A nanobody against an SCP2 domain-containing protein from Gammaproteobacteria

The most distinctive residue of this site is a lysine near the end of a β-strand, a positively charged side chain on a surface that is otherwise mostly small or greasy. It belongs to an SCP2 domain-containing protein from Gammaproteobacteria, and the binder facing it is a nanobody. All structures and outcomes here are computed from models and interface scores; none has been measured at the bench.

The target sequence is: MKMTLLLIALGLKLQANALLDQSFRKKIRHINRIVVIKTADGKHSYSYLFRNNMIFCHPGSNKHATVELIWADPEKALQVMLSNEQLDTFSAMGKGELVIKGNFQDALWFTDIAT

The starting nanobody is: DVQLVESGGGLVQAGGSLRVSCAASGRTSSINAVGWFRQAPGKEREFVAAINLRLGRTYYADSVKGRFTISRDSAKNTVYLQMNSLKPEDTAVYYCAATIDEIVGAPRFEQLYNYWGQGTQVTVSS

Backbone model:
Amino acid sequence: MKMTLLLIALGLKLQANALLDQSFRKKIRHINRIVVIKTADGKHSYSYLFRNNMIFCHPGSNKHATVELIWADPEKALQVMLSNEQLDTFSAMGKGELVIKGNFQDALWFTDIAT
Amino acid sequence: DVQLVESGGGLVQAGGSLRVSCAASGRTSSINAVGWFRQAPGKEREFVAAINLRLGRTYYADSVKGRFTISRDSAKNTVYLQMNSLKPEDTAVYYCAATIDEIVGAPRFEQLYNYWGQGTQVTVSS
């Protein structure tokens, strides 16, 4: 589905940035974090592992996640994530469309590097 | 671990009021949020109200906003749901839930909660 493709594409974008963008590599240097993006209905989840200055991804959740970004609705998640605007993400949290579980600073960092 | 026990359910006429309680025991200092959910016969369980204990914020489903109030008594490790202006469609088993995870945003999704009570029946007659 479109949500699953978006989550995979985000993983590919982050991995490409890690290889090709020196400024991005500085942002992930010495980072050891696991971020999960998922939907509240349990139908979509994807894990992004930042380790050893590299990024690994797998479908599904990860019990060692430092933070989870939980979207109420896949369509709203698509709209906000495709906008590439951090303010849209903050607005979604205020509206209850996105809930952060875990380390909030890791969520802020992730939204910054993913934009 | 955390144990949750609901009480205060019962039968009430439409327009009336009822207060249900959620008493927590065990490692209660680890609780970051408490939520109330309800399940009517033949329906899926739905979010009613929550309180984020770290932030002090309260959240309500649209269907109960203005009629229900969630509050806490830290000394008793108890969270209350005051239900006013009750309607027959409020009839359900009301479940208390707690999470020990840090939450930012409205804690309205069931998967956020680690511990659940047994539920208390609220019946609103017309």
């Amino acid at each position: 589905m479109k949500m699953t493709l978006l989550l995979i594409a985000l993983g590919l974008k982050l991995q490409a940035n890690a290889l090709l963008d020196q400024s991005f590599r500085k942002k992930i240097r010495h980072i050891n974090r696991i971020v999960v993006i998922k939907t509240a209905d349990g139908k979509h989840s994807y894990s992004y592992l930042f380790r050893n200055n590299m990024i690994f991804c797998h479908p599904g959740s990860n019990k060692h996640a430092t933070v989870e970004l939980i979207w109420a609705d896949p369509e709203k998640a698509l709209q906000v994530m495709l906008s590439n605007e951090q303010l849209d993400t903050f607005s979604a949290m205020g509206k209850g469309e996105l809930v952060i579980k875990g380390n909030f600073q890791d969520a802020l960092w992730f939204t910054d590097i993913a934009t | 671990d955390v144990q949750l026990v609901e009480s205060g359910g019962g039968l009430v006429q439409a327009g009336g009021s009822l207060r249900v309680s959620c008493a927590a025991s065990g490692r209660t200092s680890s609780i970051n949020a408490v939520g109330w959910f309800r399940q009517a016969p033949g329906k899926e369980r739905e979010f009613v109200a929550a309180i984020n204990l770290r932030l002090g914020r309260t959240y309500y489903a649209d269907s109960v906003k203005g009629r229900f109030t969630i509050s806490r008594d830290s000394a008793k490790n108890t969270v209350y749901l005051q239900m006013n202006s009750l309607k027959p469609e409020d009839t359900a088993v009301y479940y208390c839930a707690a999470t020990i995870d840090e939450i930012v945003g409205a804690p309205r999704f069931e998967q956020l909660y680690n511990y659940w009570g047994q539920g208390t029946q609220v019946t609103v007659s017309s």

Residues are numbered sequentially along each chain, so binder numbers do not follow an antibody scheme. The lysine is the target's K101. In the starting model, every listed contact comes from the binder's third CDR loop. Binder D101 forms a salt bridge with the target's K101, and binder I103 and L112 lie against the same lysine. Binder E102 and V104 make backbone hydrogen bonds with the target's G102 and I100, and V104 also touches the target's F104. Further along, binder R108 hydrogen-bonds to the backbone of the target's G96, F109 fills a patch made by the target's A40, I70, A72 and V99, and Q111 hydrogen-bonds to the backbone of A40.

The first variant carries two substitutions in the loop, V104→P and G105→Q. Predicted affinity is much lower, and the starting design remains the running best. V104 had paired with the target's I100 through its backbone and rested on I100 and F104, while G105 lightly met the target's M93. The model no longer places either new residue with confidence. Proline is stiff and has less backbone hydrogen-bonding capacity, which may suit this paired stretch poorly, though the two changes cannot be separated.

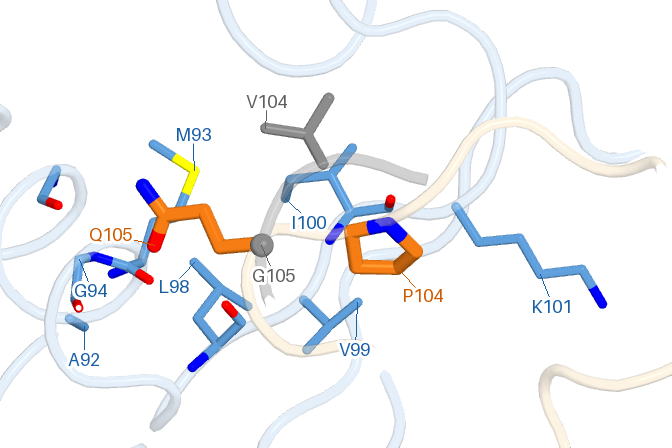
V104→P and G105→Q laid onto the earlier design's pose, with the old side chains in gray, the new ones in orange and target residues including M93, V99, I100 and K101 in blue. In every panel, a dashed line is a polar contact in that particular model; the description keeps to bonds found in a majority of the models.

The next variant changes the same valine alone, V104→W. Predicted binding is improved, and this design becomes the running best. W104 keeps the backbone hydrogen bond with the target's I100 and the contacts with I100 and F104, and its side chain adds a hydrogen bond to the backbone of the target's G102. A likely reason is that tryptophan offers a broad aromatic surface and a polar group together, where valine had only a small greasy one.

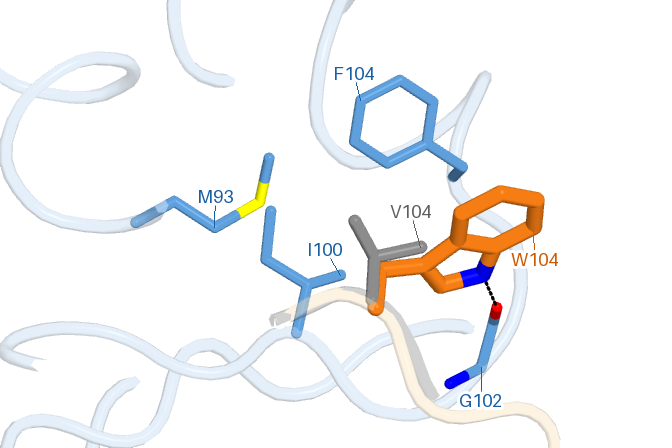
V104→W beside the target's M93, I100, G102 and F104.

A106→P and F109→L come together in the next variant. Its predicted affinity is lower, so the tryptophan design is kept. A106 had only grazed the target's V99, and P106 now rests on G96. F109, which in the running best also reaches the target's W71, shrinks to a leucine that touches only A40 and V99. The loss of aromatic surface over I70, W71 and A72 may account for the drop, but the proline could share the blame.

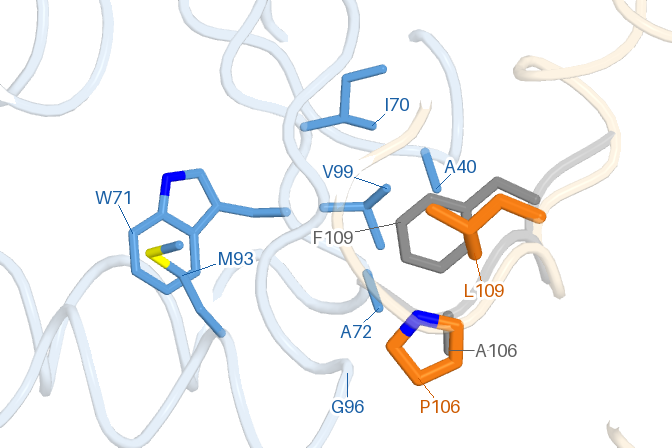
F109→L and A106→P beside the target's A40, I70, W71, A72, G96 and V99.

The following variant pairs A106→N with L112→I. Predicted affinity is higher, and both substitutions are carried forward in a new running best. N106 lightly meets the target's G96 and V99. I112 still lies against V99 and gives up its packing on K101, while its backbone gains a hydrogen bond to that lysine. Neighbouring Q111 shifts its packing from the target's I70 to A40. Leucine and isoleucine are equally greasy and equal in size, so any benefit at 112 probably comes from shape, and the asparagine may contribute as well.

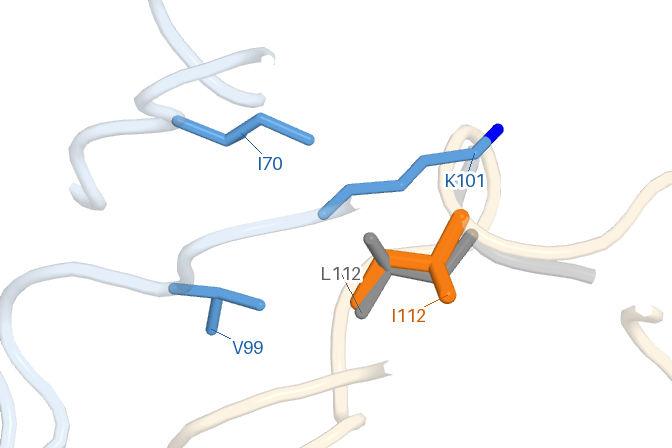
L112→I beside the target's I70, V99 and K101.

G56→D, in the second CDR loop, is combined with E102→I. Predicted binding is reduced, and the running best stands. Position 56 has no steady contact with the target before or after. I102 keeps the backbone hydrogen bond with the target's G102, yet I112 loses its backbone hydrogen bond to K101. Removing a negative charge near that lysine may be unfavourable, though this pair alone does not show which change matters.

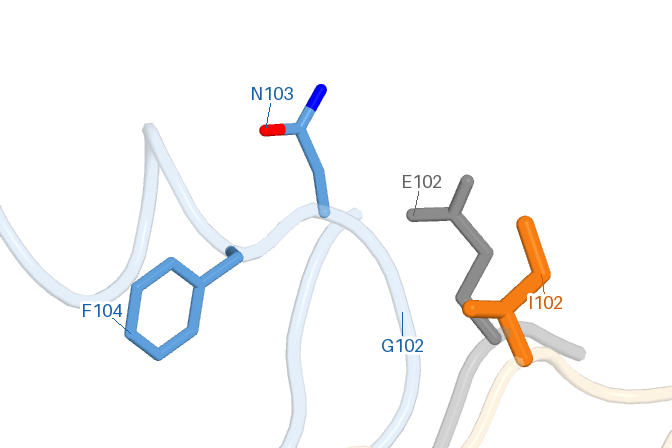
E102→I beside the target's G102, N103 and F104.

E102→I appears again, now with F109→L. Predicted affinity falls a long way, and neither substitution is kept. The backbone pairing of residue 102 with the target's G102 survives, but I112 again loses its hydrogen bond to K101. L109 still touches A40, I70, A72 and V99 and no longer reaches W71. The smaller, non-aromatic side chain probably fills this patch less well, though its share of the loss is not isolated here.

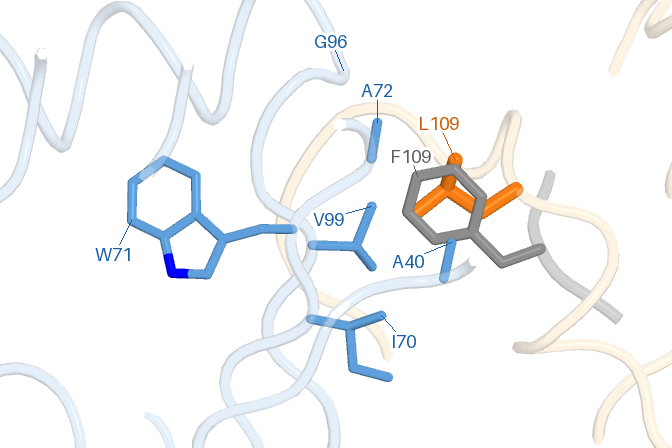
F109→L beside the target's A40, I70, W71, A72, G96 and V99.

N106→P is tried by itself. Predicted binding is reduced, and asparagine stays. On paper the contacts look richer: P106 rests on the target's G96, where N106 only brushed G96 and V99, and binder N114 gains a hydrogen bond to K101. The contacts therefore do not explain the result.

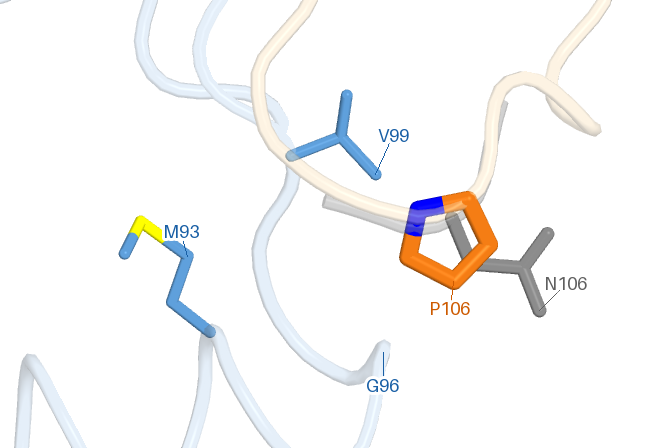
N106→P beside the target's M93, G96 and V99.

The same proline, N106→P, is next joined by I103→L. Predicted affinity is much lower, and the running best is unchanged. L103 still lies against the target's K101 and P106 against G96, but R108 loses its hydrogen bond to the backbone of G96 and F109 loses W71. Since the proline alone costs less, leucine at 103 seems to add to the penalty, possibly because its differently branched side chain fits less well.

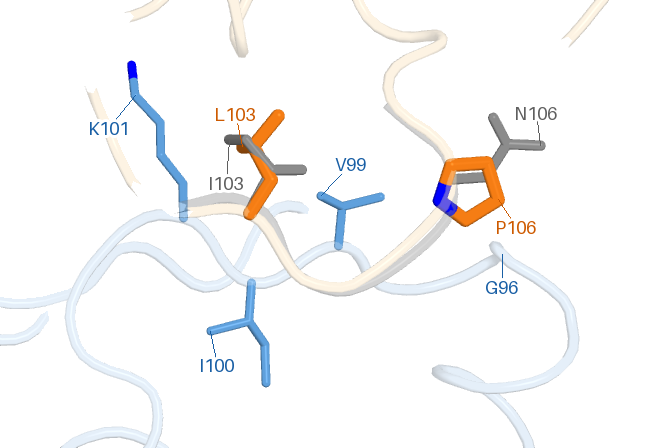
I103→L and N106→P beside the target's G96, V99, I100 and K101.

G105→K is a single substitution at the loop's glycine. It brings a large drop in predicted binding, and glycine is retained. G105 had made only slight contact with the target's M93, L98 and V99, and the model finds no reliable placement for the lysine. A long, charged side chain probably has no comfortable place where there was previously none at all.

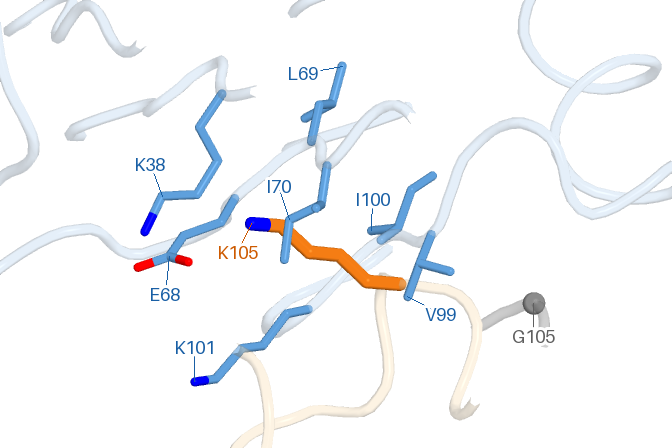
G105→K laid onto the earlier design's pose, beside target residues including K38, I70, V99 and K101.

I103→L and F109→L are then made together. Predicted affinity is far lower, and the running best holds. L103 keeps its contact with the target's K101. L109 loses only W71 from its patch, N106 now rests on G96, and Q111 drops its hydrogen bond to the backbone of T39. Trading the aromatic ring for a smaller side chain may again be part of the cost, though the contact changes look modest for so large a fall.

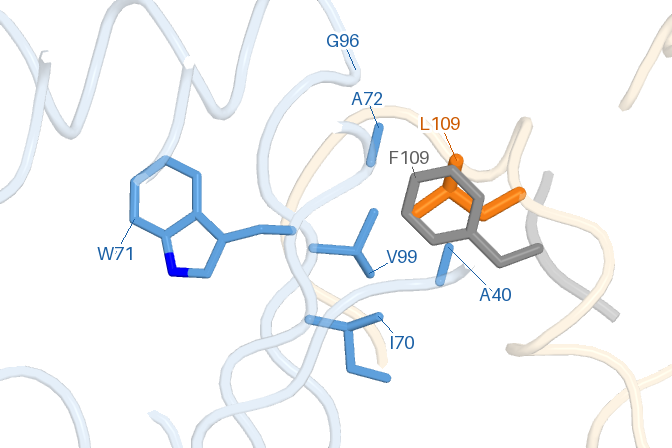
F109→L beside the target's A40, I70, W71, A72, G96 and V99.

E102→I is now tested on its own. Predicted binding is reduced, and glutamate stays. The backbone hydrogen bond with the target's G102 is intact, while I112 loses both its packing on V99 and its backbone hydrogen bond to K101. Loss of negative charge near the lysine remains a plausible reason. This variant also clarifies an earlier pair: E102→I with F109→L fell further than E102→I does alone, so the leucine at 109 appears to carry a cost of its own.

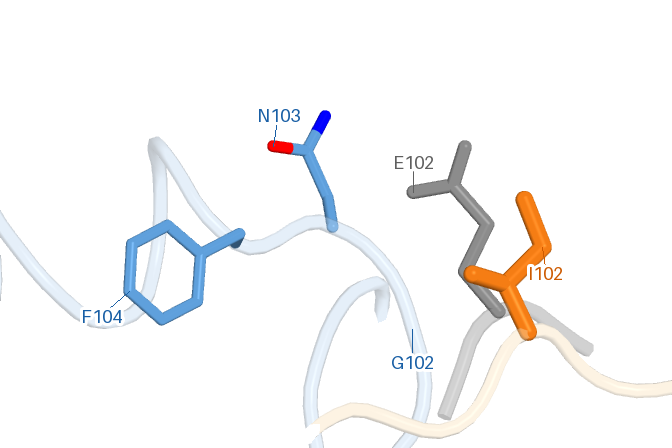
E102→I beside the target's G102, N103 and F104.

Another pair combines E102→L with I112→L. Predicted affinity is lower, and neither leucine is adopted. L102 keeps its backbone pairing with the target's G102 and also rests on it. L112 touches V99 and K101 but lacks isoleucine's backbone hydrogen bond to K101, and Q111 trades A40 for I70. The added greasy contact evidently does not compensate in the model, and here too a negative charge has been lost.

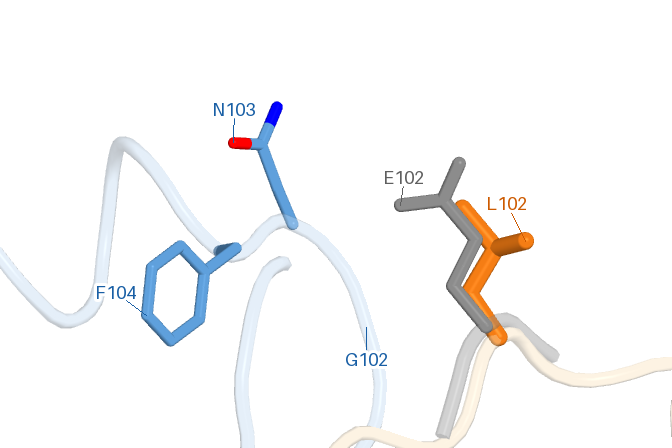
E102→L beside the target's G102, N103 and F104.

F109→L and I112→L follow as a pair. Predicted binding is greatly reduced, and the running best stands. L109 retains only the target's A40, losing I70, W71, A72 and V99. L112 stays on V99 without the backbone hydrogen bond to K101, and Q111 loses its hydrogen bond to the backbone of T39, while E102 now rests on G102. The smaller side chain at 109 probably leaves much of the patch uncovered.

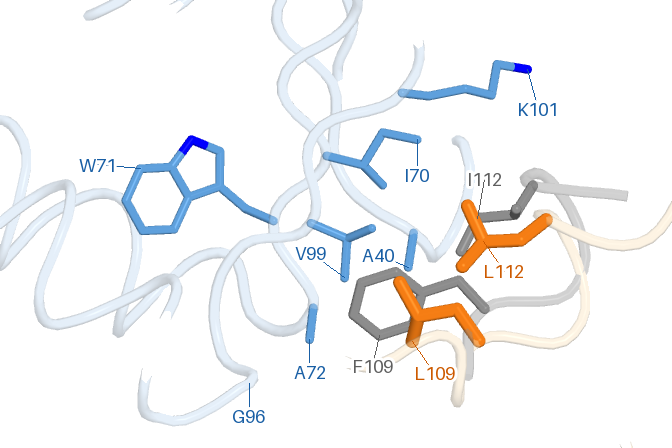
F109→L and I112→L beside the target's A40, I70, W71, A72, V99 and K101.

The next variant carries N106→Y and I112→D. Predicted affinity is far lower, and both are dropped. Y106 rests on the target's G96, and I103 gains contact with V99. D112 only skims V99 and K101, without isoleucine's backbone hydrogen bond, and no salt bridge to the lysine appears. A small charged side chain is probably a poor replacement for a greasy one against V99, though the tyrosine may contribute.

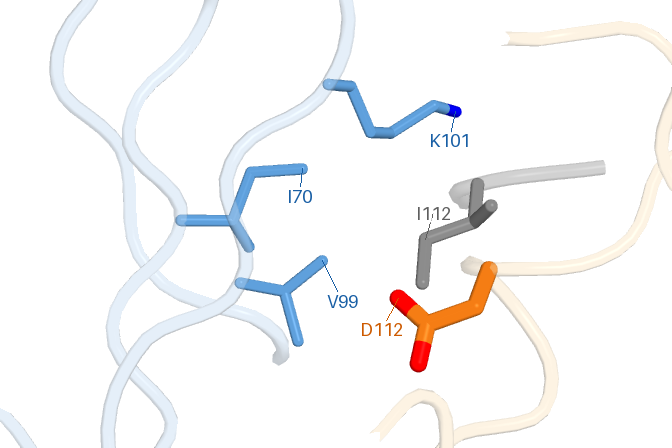
I112→D beside the target's I70, V99 and K101.

N106→R is paired with F109→P. Predicted binding is much reduced, and the running best is kept. R106 rests on the target's G96, while P109 keeps A40, I70 and V99 but loses W71 and A72. R108 loses its hydrogen bond to the backbone of G96, and I112 loses its contacts with V99 and K101. Proline is smaller than phenylalanine and not aromatic, which may explain part of the fall.

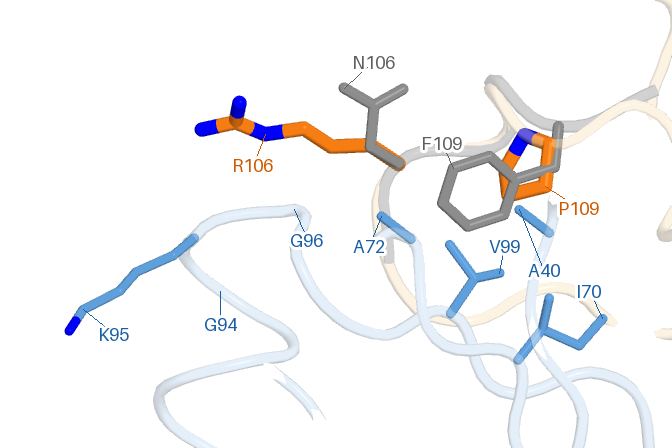
F109→P and N106→R beside the target's A40, I70, A72, G96 and V99.

The overall best is therefore the starting nanobody with V104→W, A106→N and L112→I, and its predicted affinity is much higher than the start's.

The best design's sequence is: DVQLVESGGGLVQAGGSLRVSCAASGRTSSINAVGWFRQAPGKEREFVAAINLRLGRTYYADSVKGRFTISRDSAKNTVYLQMNSLKPEDTAVYYCAATIDEIWGNPRFEQIYNYWGQGTQVTVSS

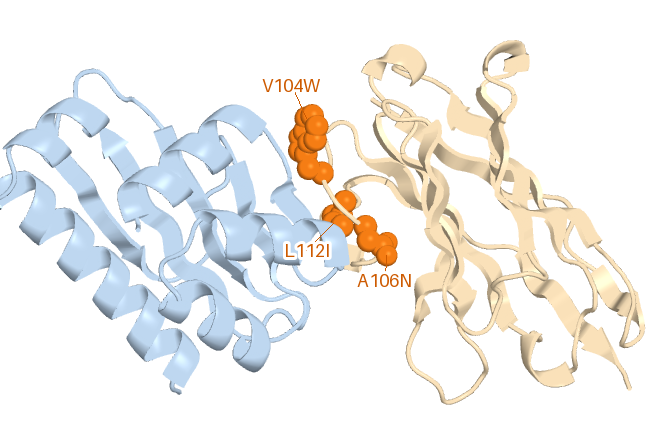
The whole complex, with the target in pale blue, the binder in pale orange and the side chains that differ from the start as orange spheres.

The predictions favor a binder whose third CDR loop lies along the target's strand from G96 to G102 and reaches over to A40, I70 and W71. At 104 they favor a large aromatic residue that can also hydrogen-bond, and tryptophan has the clearest support because it was changed alone. At 109 they favor phenylalanine: every variant with leucine or proline there does worse, always alongside another change. Glycine suits 105, where lysine alone is costly and glutamine fares badly beside a proline. A negative charge suits 102, near the target's K101; isoleucine alone is worse there, and leucine is worse in a pair.

Other lessons are softer. Isoleucine looks preferable to leucine at 103 and 112, but neither position was isolated, and aspartate at 112 was tried only with a second change. Asparagine at 106 does better than proline, while its advantage over alanine is untested on its own. Binder D101, R108 and Q111 were never varied; their polar contacts with K101, G96, T39 and A40 are reasonable to preserve. What to avoid, on these predictions, is a side chain at 105, a small residue at 109, and the assumption that more contacts mean tighter binding, since the proline at 106 gained contacts and still fared worse.